Fitting a nanobody to a Capnocytophaga lipocalin-like protein

This site on the Capnocytophaga lipocalin-like domain-containing protein posed a mixed chemical problem. A binder had to cover hydrophobic loop residues, satisfy the polar backbone beside them, and accommodate a strand bearing neighbouring glutamates. The structures, and whether each mutation helped or hurt binding, were computed and never checked by experiment.

Target sequence: MKKIFLFVVALVGIISCSKSSDDKGNNGTENIDTQETTTYSPPDWIIGTWKGEYVSYVFEKDRFCVKPKIGLRNCSTTKGYAKGVVQKRIDANNYFIKMQLVENTTTVIGGTFRKISDTQIGWLNPNGEVEETYTKE

Starting nanobody: QWQLVESGGGLVQAGGSLRLSCTASGFTVSDATMGWYRQTAGNEREWVAFIYSNGNTYYADSVKGRFTISRDNAKNTVYLQMNSLKPEDTAVYYCAASHVINMRARSYWGQGTPVTVSS

In silico complex, binder last:
């Protein structure tokens, strides 16, 4: 019974995921954002599925998804589920992203994620400290 | 403390019906995603039905058309109406909740209520 929304408004794509293969020699100061943006542009190190105690975060090249332990997997591009993302490449090892869920307009999921290793990322509290860790599947 | 207490399980013959109840304390069911899972011996818990805060419902294919999830916000209670029960529906049924605090998901489980469907 759900209508499919084909409408996508993309404002600025210049900060979208760059083809960093041409500049792999740079160590991560590239692709740093000065402002939050609404175009999904994840750093290469975060691409994958990261399992936590309550939720798995899934960073695909073109969308951000969450799979809560209780609830269905849903993505930033799923019409009727999410309004999109707000994100920021803070520095080489820190990425901010949040997704506002249309089913509850006050509910936002995400945060600032830090690269810990090739197999772990952390979620940062407001003091900038790793409070939860997620393991790559 | 956040708690989920299930009731309503029991023994029923195939083709019969049961209604499971899950009463929450410590949080409001309409602010969370509420759901039912079930588990058979030696297997992982599998989802059965969800009701999201906006009232949207979702069902596993194996129960679609036979089971109905609903909630009564005044009683802070979620129900699973199970009709046309089959022996394959025999399991321990768990009420579950997920909600978001500080942009992070948190999940809670009830203790479970056994349902046995005899042929």
């Amino acid at each position: 019974m759900k209508k499919i929304f084909l409408f996508v408004v993309a404002l600025v794509g210049i900060i979208s995921c760059s083809k960093s293969s041409d500049d792999k020699g740079n160590n991560g100061t590239e692709n740093i954002d000065t402002q939050e943006t609404t175009t999904y542009s994840p750093p290469d190190w975060i691409i994958g599925t990261w399992k936590g105690e309550y939720v798995s975060y899934v960073f695909e090249k073109d969308r951000f998804c969450v799979k809560p332990k209780i609830g269905l997997r849903n993505c930033s591009t799923t019409k009727g589920y999410a309004k999109g993302v707000v994100q920021k490449r803070i520095d080489a090892n820190n990425y901010f992203i949040k997704m506002q869920l249309v089913e509850n307009t006050t509910t936002v999921i995400g945060g600032t994620f830090r690269k810990i290793s090739d197999t772990q990322i952390g979620w940062l509290n407001p003091n900038g400290e790793v409070e939860e860790t997620y393991t790559k599947e | 403390q956040w708690q989920l207490v299930e009731s309503g399980g029991g023994l029923v013959q195939a083709g019969g019906s049961l209604r499971l109840s899950c009463t929450a304390s410590g949080f409001t069911v309409s602010d969370a995603t509420m759901g039912w899972y079930r588990q058979t011996a030696g297997n992982e818990r599998e989802w059965v039905a969800f009701i999201y805060s906006n009232g949207n419902t979702y069902y596993a294919d194996s129960v679609k058309g036979r089971f109905t999830i609903s909630r009564d916000n005044a009683k802070n209670t979620v129900y699973l109406q199970m009709n046309s029960l089959k022996p394959e529906d025999t399991a321990v049924y768990y009420c579950a909740a997920s909600h978001v605090i500080n942009m992070r998901a948190r999940s809670y489980w009830g203790q479970g209520t056994p349902v046995t469907v005899s042929s």

Numbering is sequential along each chain, not by an antibody scheme. Initially, the binder's framework, CDR2 and CDR3 surrounded target I70 to L72, while CDR3 also reached target T107 to G110 and the acidic pair E131 and E132. Each trial mutated the reference, meaning the best design so far.

1. The binder mutations were R to Y at position 106 and S to W at position 107, both in CDR3. R106 had contacted target Y54 and formed a salt bridge with E132, while S107 lay against target I70. Predicted affinity fell, and the starting design remained the reference. No reliable pose emerged, so lost charge pairing and excess bulk were only possible explanations.

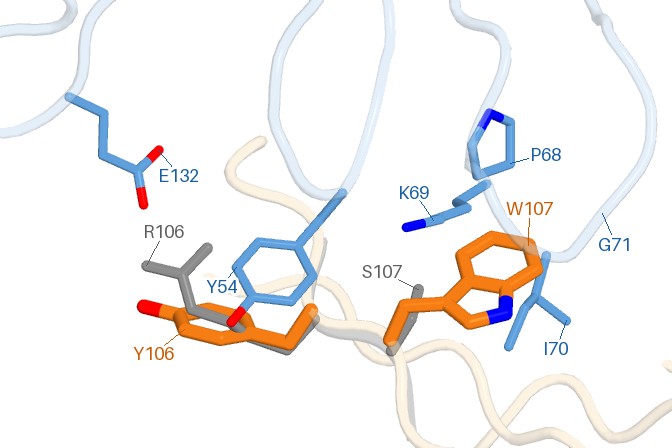
R to Y at position 106 and S to W at position 107, overlaid on the reference pose near target Y54, I70 and E132, with old side chains gray, new ones orange and target residues blue. Throughout, dashed lines are the polar contacts of just the one model drawn; the text counts only contacts that most of the models share.

2. F to H at position 50 in CDR2 came with V to Q at position 100 in CDR3. The phenylalanine had covered target I70, G71 and L72, and the valine had met target T107. Predicted affinity was far lower, and the pair was dropped. The variant could not be placed confidently, but both mutations added polarity where nonpolar packing may have mattered.

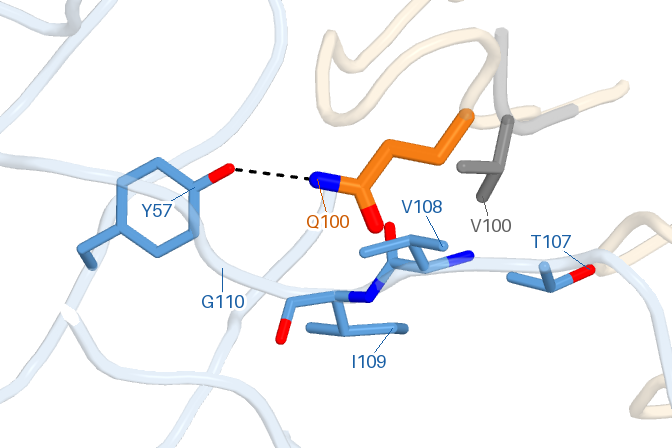
V to Q at position 100, with target Y57 and T107 to G110.

3. This trial combined Y to V at position 58 in CDR2 with I to T at position 101 in CDR3. Y58 had rested on target L72, whereas binder I101 had no consistent partner. Predicted affinity rose sharply, and the variant became the reference. V58 still touched L72, T101 stayed free, and binder N54 gained a hydrogen bond to the backbone of target E103. A smaller residue at 58 may have let CDR2 settle differently, although neither mutation was tested alone.

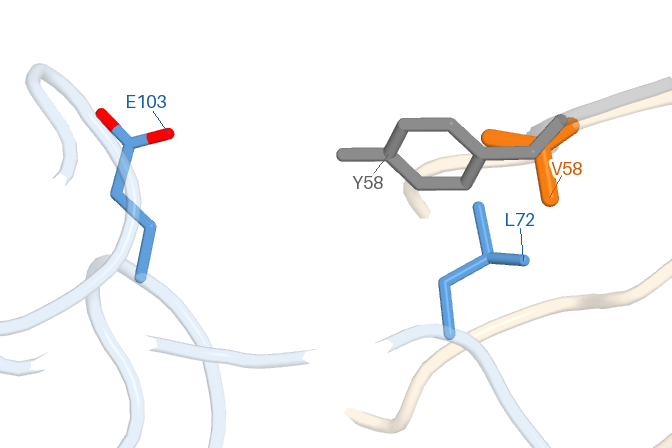
Y to V at position 58, with target L72 and E103.

4. Next came S to T at position 98 and R to K at position 106, both in CDR3. The serine had touched target I70, and the arginine had engaged target Y54 and E132. The modelled interface improved, and both mutations were carried forward. T98 hydrogen-bonded to the I70 backbone, while K106 kept Y54 but lost the salt bridge. Binder N54, R104 and S107 gained packing against target T105, E131 and Y54, respectively. Together, these gains plausibly outweighed the lost charge pair.

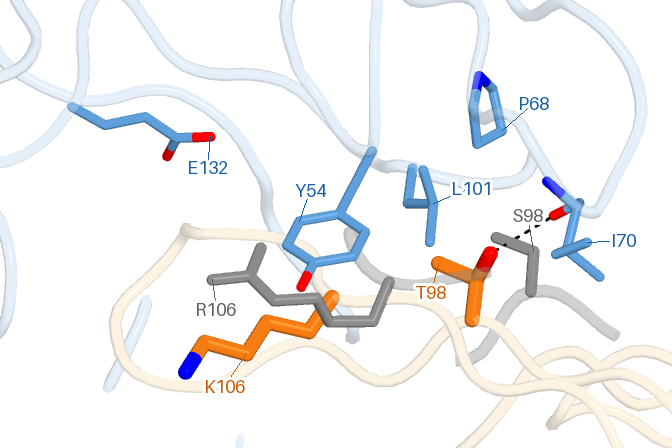
S to T at position 98 and R to K at position 106, with target Y54, I70 and E132.

5. CDR3 received A to F at position 97 and M to L at position 103. A97 had only grazed target I70. M103 had lain against target K98 and V108 to G110, sharing a backbone hydrogen bond with G110. Predicted affinity fell steeply, so the reference stood. There was no dependable pose to inspect, though a phenyl ring may have overfilled the space of an alanine.

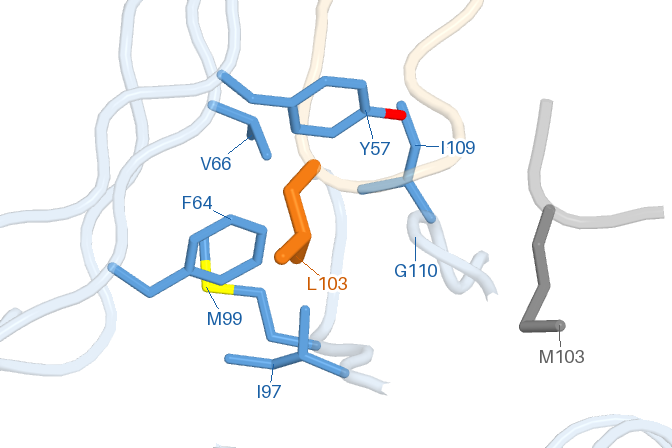
M to L at position 103, overlaid on the reference pose near target Y57, I109 and G110.

6. N to G at position 54 in CDR2 was paired with T to N at position 98. In the reference, N54 hydrogen-bonded to the backbone of target N104 and touched T105, while T98 bonded to the target I70 backbone. The modelled interface deteriorated badly, and neither mutation was kept. N98 preserved the hydrogen bond and packed against I70, but G54 barely reached N104 and T105. That suggested a cost from loosening CDR2, without clearing N98.

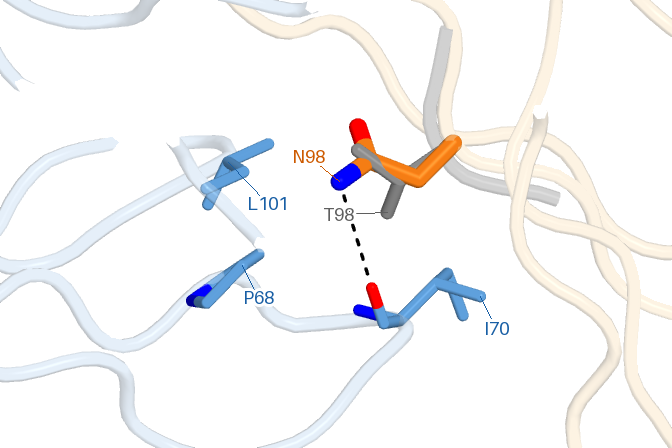
T to N at position 98, with target P68, I70 and L101.

7. The mutations were A to R at position 96 and S to P at position 107, near opposite ends of CDR3. The alanine had contacted target I70, and the serine target Y54. Predicted affinity was much lower, and both were discarded. No trustworthy pose resulted. A long charged residue beside an isoleucine, or proline's restriction of the backbone, could have been responsible.

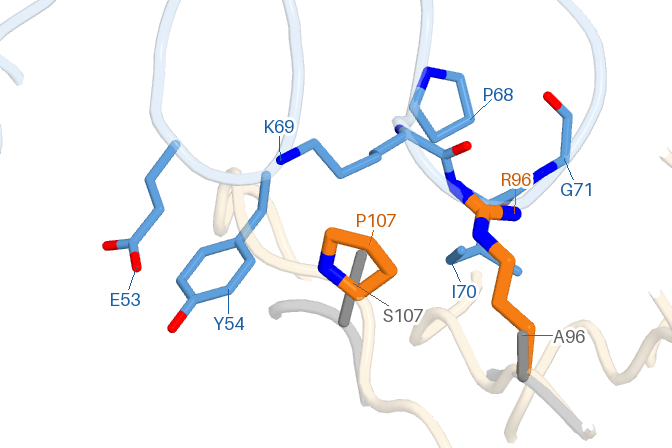
A to R at position 96 and S to P at position 107, overlaid on the reference pose near target Y54 and I70.

8. T to V at position 98 accompanied N to D at position 102 in CDR3. T98 had bonded to the target I70 backbone, and N102 had brushed target W123. Predicted affinity fell a long way, leaving the reference in place. V98 touched I70 without the hydrogen bond, and D102 still only brushed W123. The pose shifted: binder Y37 lost its bond to the target K69 backbone, and binder F50 and N54 lost target L72 and T105, respectively. Either the missing hydroxyl or a new negative charge near the acidic strand might have caused this.

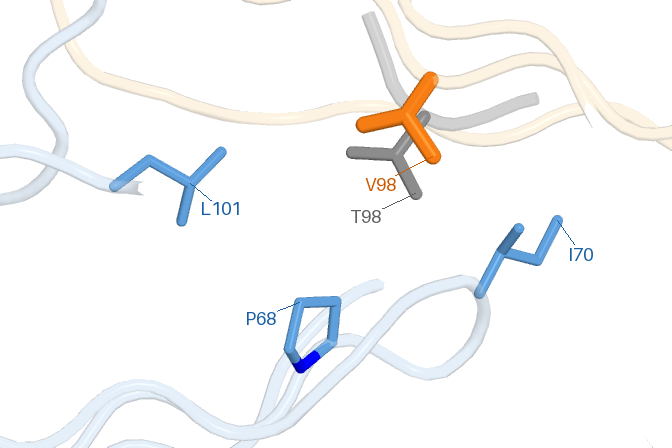
T to V at position 98, with target P68, I70 and L101.

9. Within CDR3, A to L at position 105 was combined with S to D at position 107. A105 had marginal contact with target Y54 and I109, and S107 leaned on Y54. Predicted affinity was far lower, and the pair was set aside. With the pose uncertain, crowding by leucine and the cost of stripping water from aspartate remained conjectures.

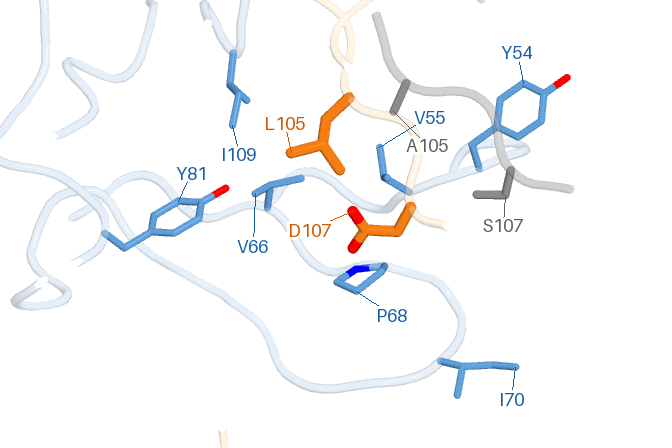
A to L at position 105 and S to D at position 107, with target Y54, V55, I70 and I109.

10. This trial made T to L at position 98 and M to L at position 103. The threonine had bonded to the target I70 backbone, and the methionine had covered target K98 and V108 to G110. Predicted affinity was about the same, and the reference was retained. L98 traded the hydrogen bond for packing against target P68 and I70. L103 kept the methionine's contacts, including the backbone bond, and added target F96 and G111. Extra nonpolar contact may have offset the lost bond. This also made binder F97 the likelier problem in trial 5.

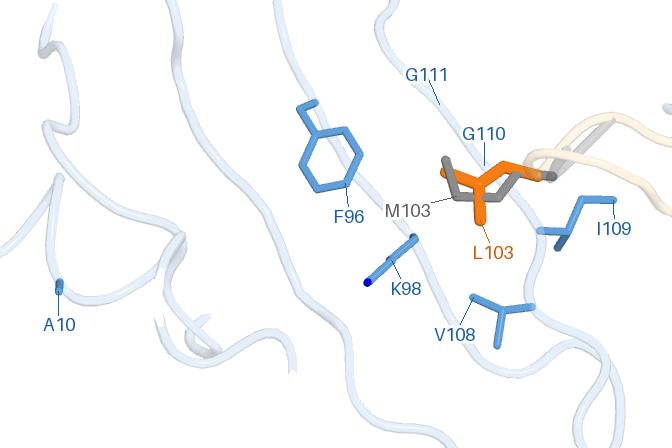
M to L at position 103, with target F96, K98 and V108 to G111.

11. Y to F at position 52 in CDR2 came with A to N at position 97. In the reference, Y52 sat against target V102, and A97 skimmed target I70. Predicted affinity fell heavily, and neither mutation was adopted. No credible pose was available to explain it. Binder position 97 may have needed a small residue, consistent with trial 5, but the tyrosine hydroxyl could also have mattered.

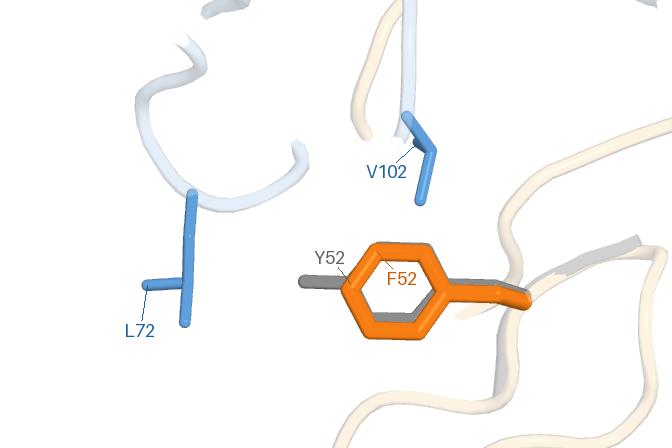
Y to F at position 52, overlaid on the reference pose near target L72 and V102.

12. D to E at position 31 in CDR1 was tried with A to P at position 105. Both original residues had made only glancing contacts, D31 with target T107 and A105 with target Y54 and I109. The modelled interface deteriorated severely, so the reference stayed. E31 had no stable partner, and P105 met target V55. Binder S107 switched from target Y54 to I70, and binder Y52 lost target V102. Proline may have reshaped CDR3 and disturbed packing further away.

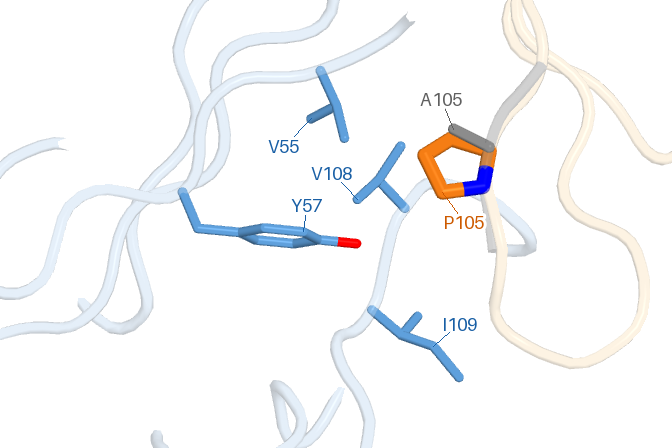
A to P at position 105, with target V55, Y57, V108 and I109.

13. The next pair was F to A at position 50 and N to I at position 102. F50 had spanned target I70 to L72, while N102 scarcely reached target W123. Predicted affinity was much lower, and the variant was dropped. Its placement was unreliable, but removing the ring that covered the hydrophobic loop seemed the simplest explanation, in line with trial 2.

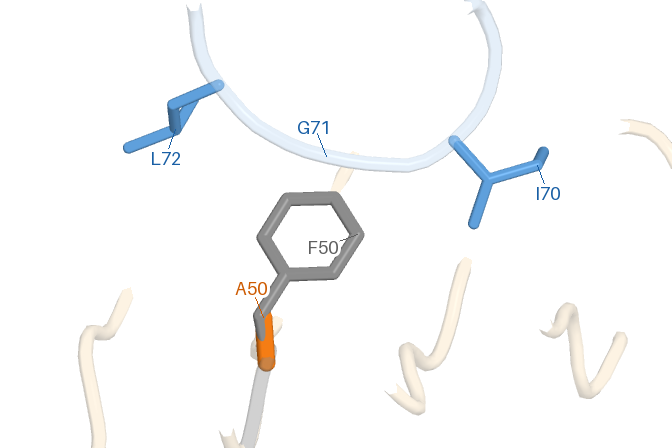
F to A at position 50, overlaid on the reference pose near target I70, G71 and L72.

14. K to R at position 106 was combined with S to N at position 107. Both old residues had rested against target Y54. Predicted affinity was essentially unchanged, and the reference was kept. R106 held Y54 and restored the salt bridge to target E132, while N107 touched target Y54 and I70. Elsewhere, binder N54 exchanged target T105 for V102, binder T98 gained target P68, and binder R104 lost its packing against target E131. These gains and losses apparently cancelled.

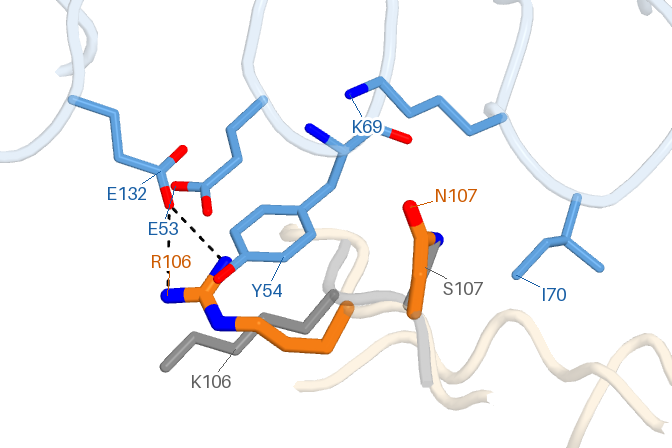
K to R at position 106 and S to N at position 107, with target Y54, I70 and E132.

15. T to L at position 98 was paired with R to Y at position 104 in CDR3. T98 had bonded to the target I70 backbone, while R104 had lain against target W123 and formed salt bridges with E131 and E132. Predicted affinity fell sharply, and the reference stood. No pose could be assigned with confidence. Since L98 had been tolerated in trial 10, losing the arginine that paired with both glutamates was the likelier cause.

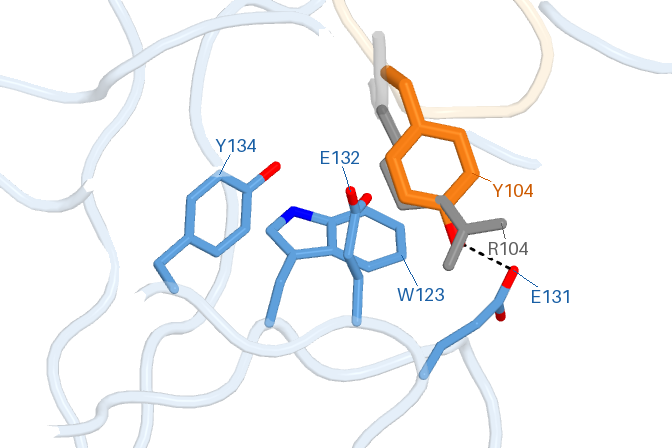
R to Y at position 104, with target W123, E131, E132 and Y134.

The best design overall came from trial 4. It carried Y to V at position 58, S to T at position 98, I to T at position 101 and R to K at position 106. Its predicted affinity was far higher than the starting design's, and its interface was modelled with moderate confidence.

Final nanobody: QWQLVESGGGLVQAGGSLRLSCTASGFTVSDATMGWYRQTAGNEREWVAFIYSNGNTVYADSVKGRFTISRDNAKNTVYLQMNSLKPEDTAVYYCAATHVTNMRAKSYWGQGTPVTVSS

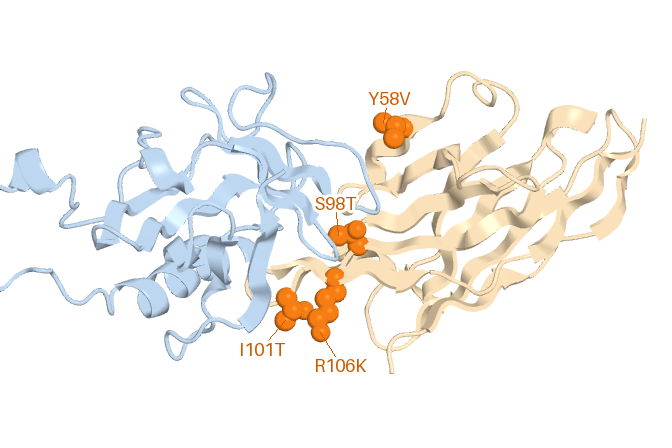
The whole final complex, with the target pale blue, the binder pale orange and side chains that differ from the start as orange spheres.

Because mutations always came in pairs, preferences at single positions remained inferences. The predictions favored aromatic cover for target I70 to L72, supplied by binder Y37, W47, F50 and W109, with alanines at binder positions 96 and 97. They also favored hydrogen bonds to the target backbone from binder N54 and T98, methionine or possibly leucine at 103 against target V108 to G110, and arginine at 104 facing the glutamates. Leucine at 98 was tolerated alongside leucine at 103. Valine at 58 and threonine at 101 were favored together, and either lysine or arginine served at 106 beside target Y54.

The predictions argued against pairs that replaced binder F50, N54 or R104, enlarged positions 96, 97 or 105, or put tryptophan, proline or aspartate at 107, where small, neutral, polar residues fitted best.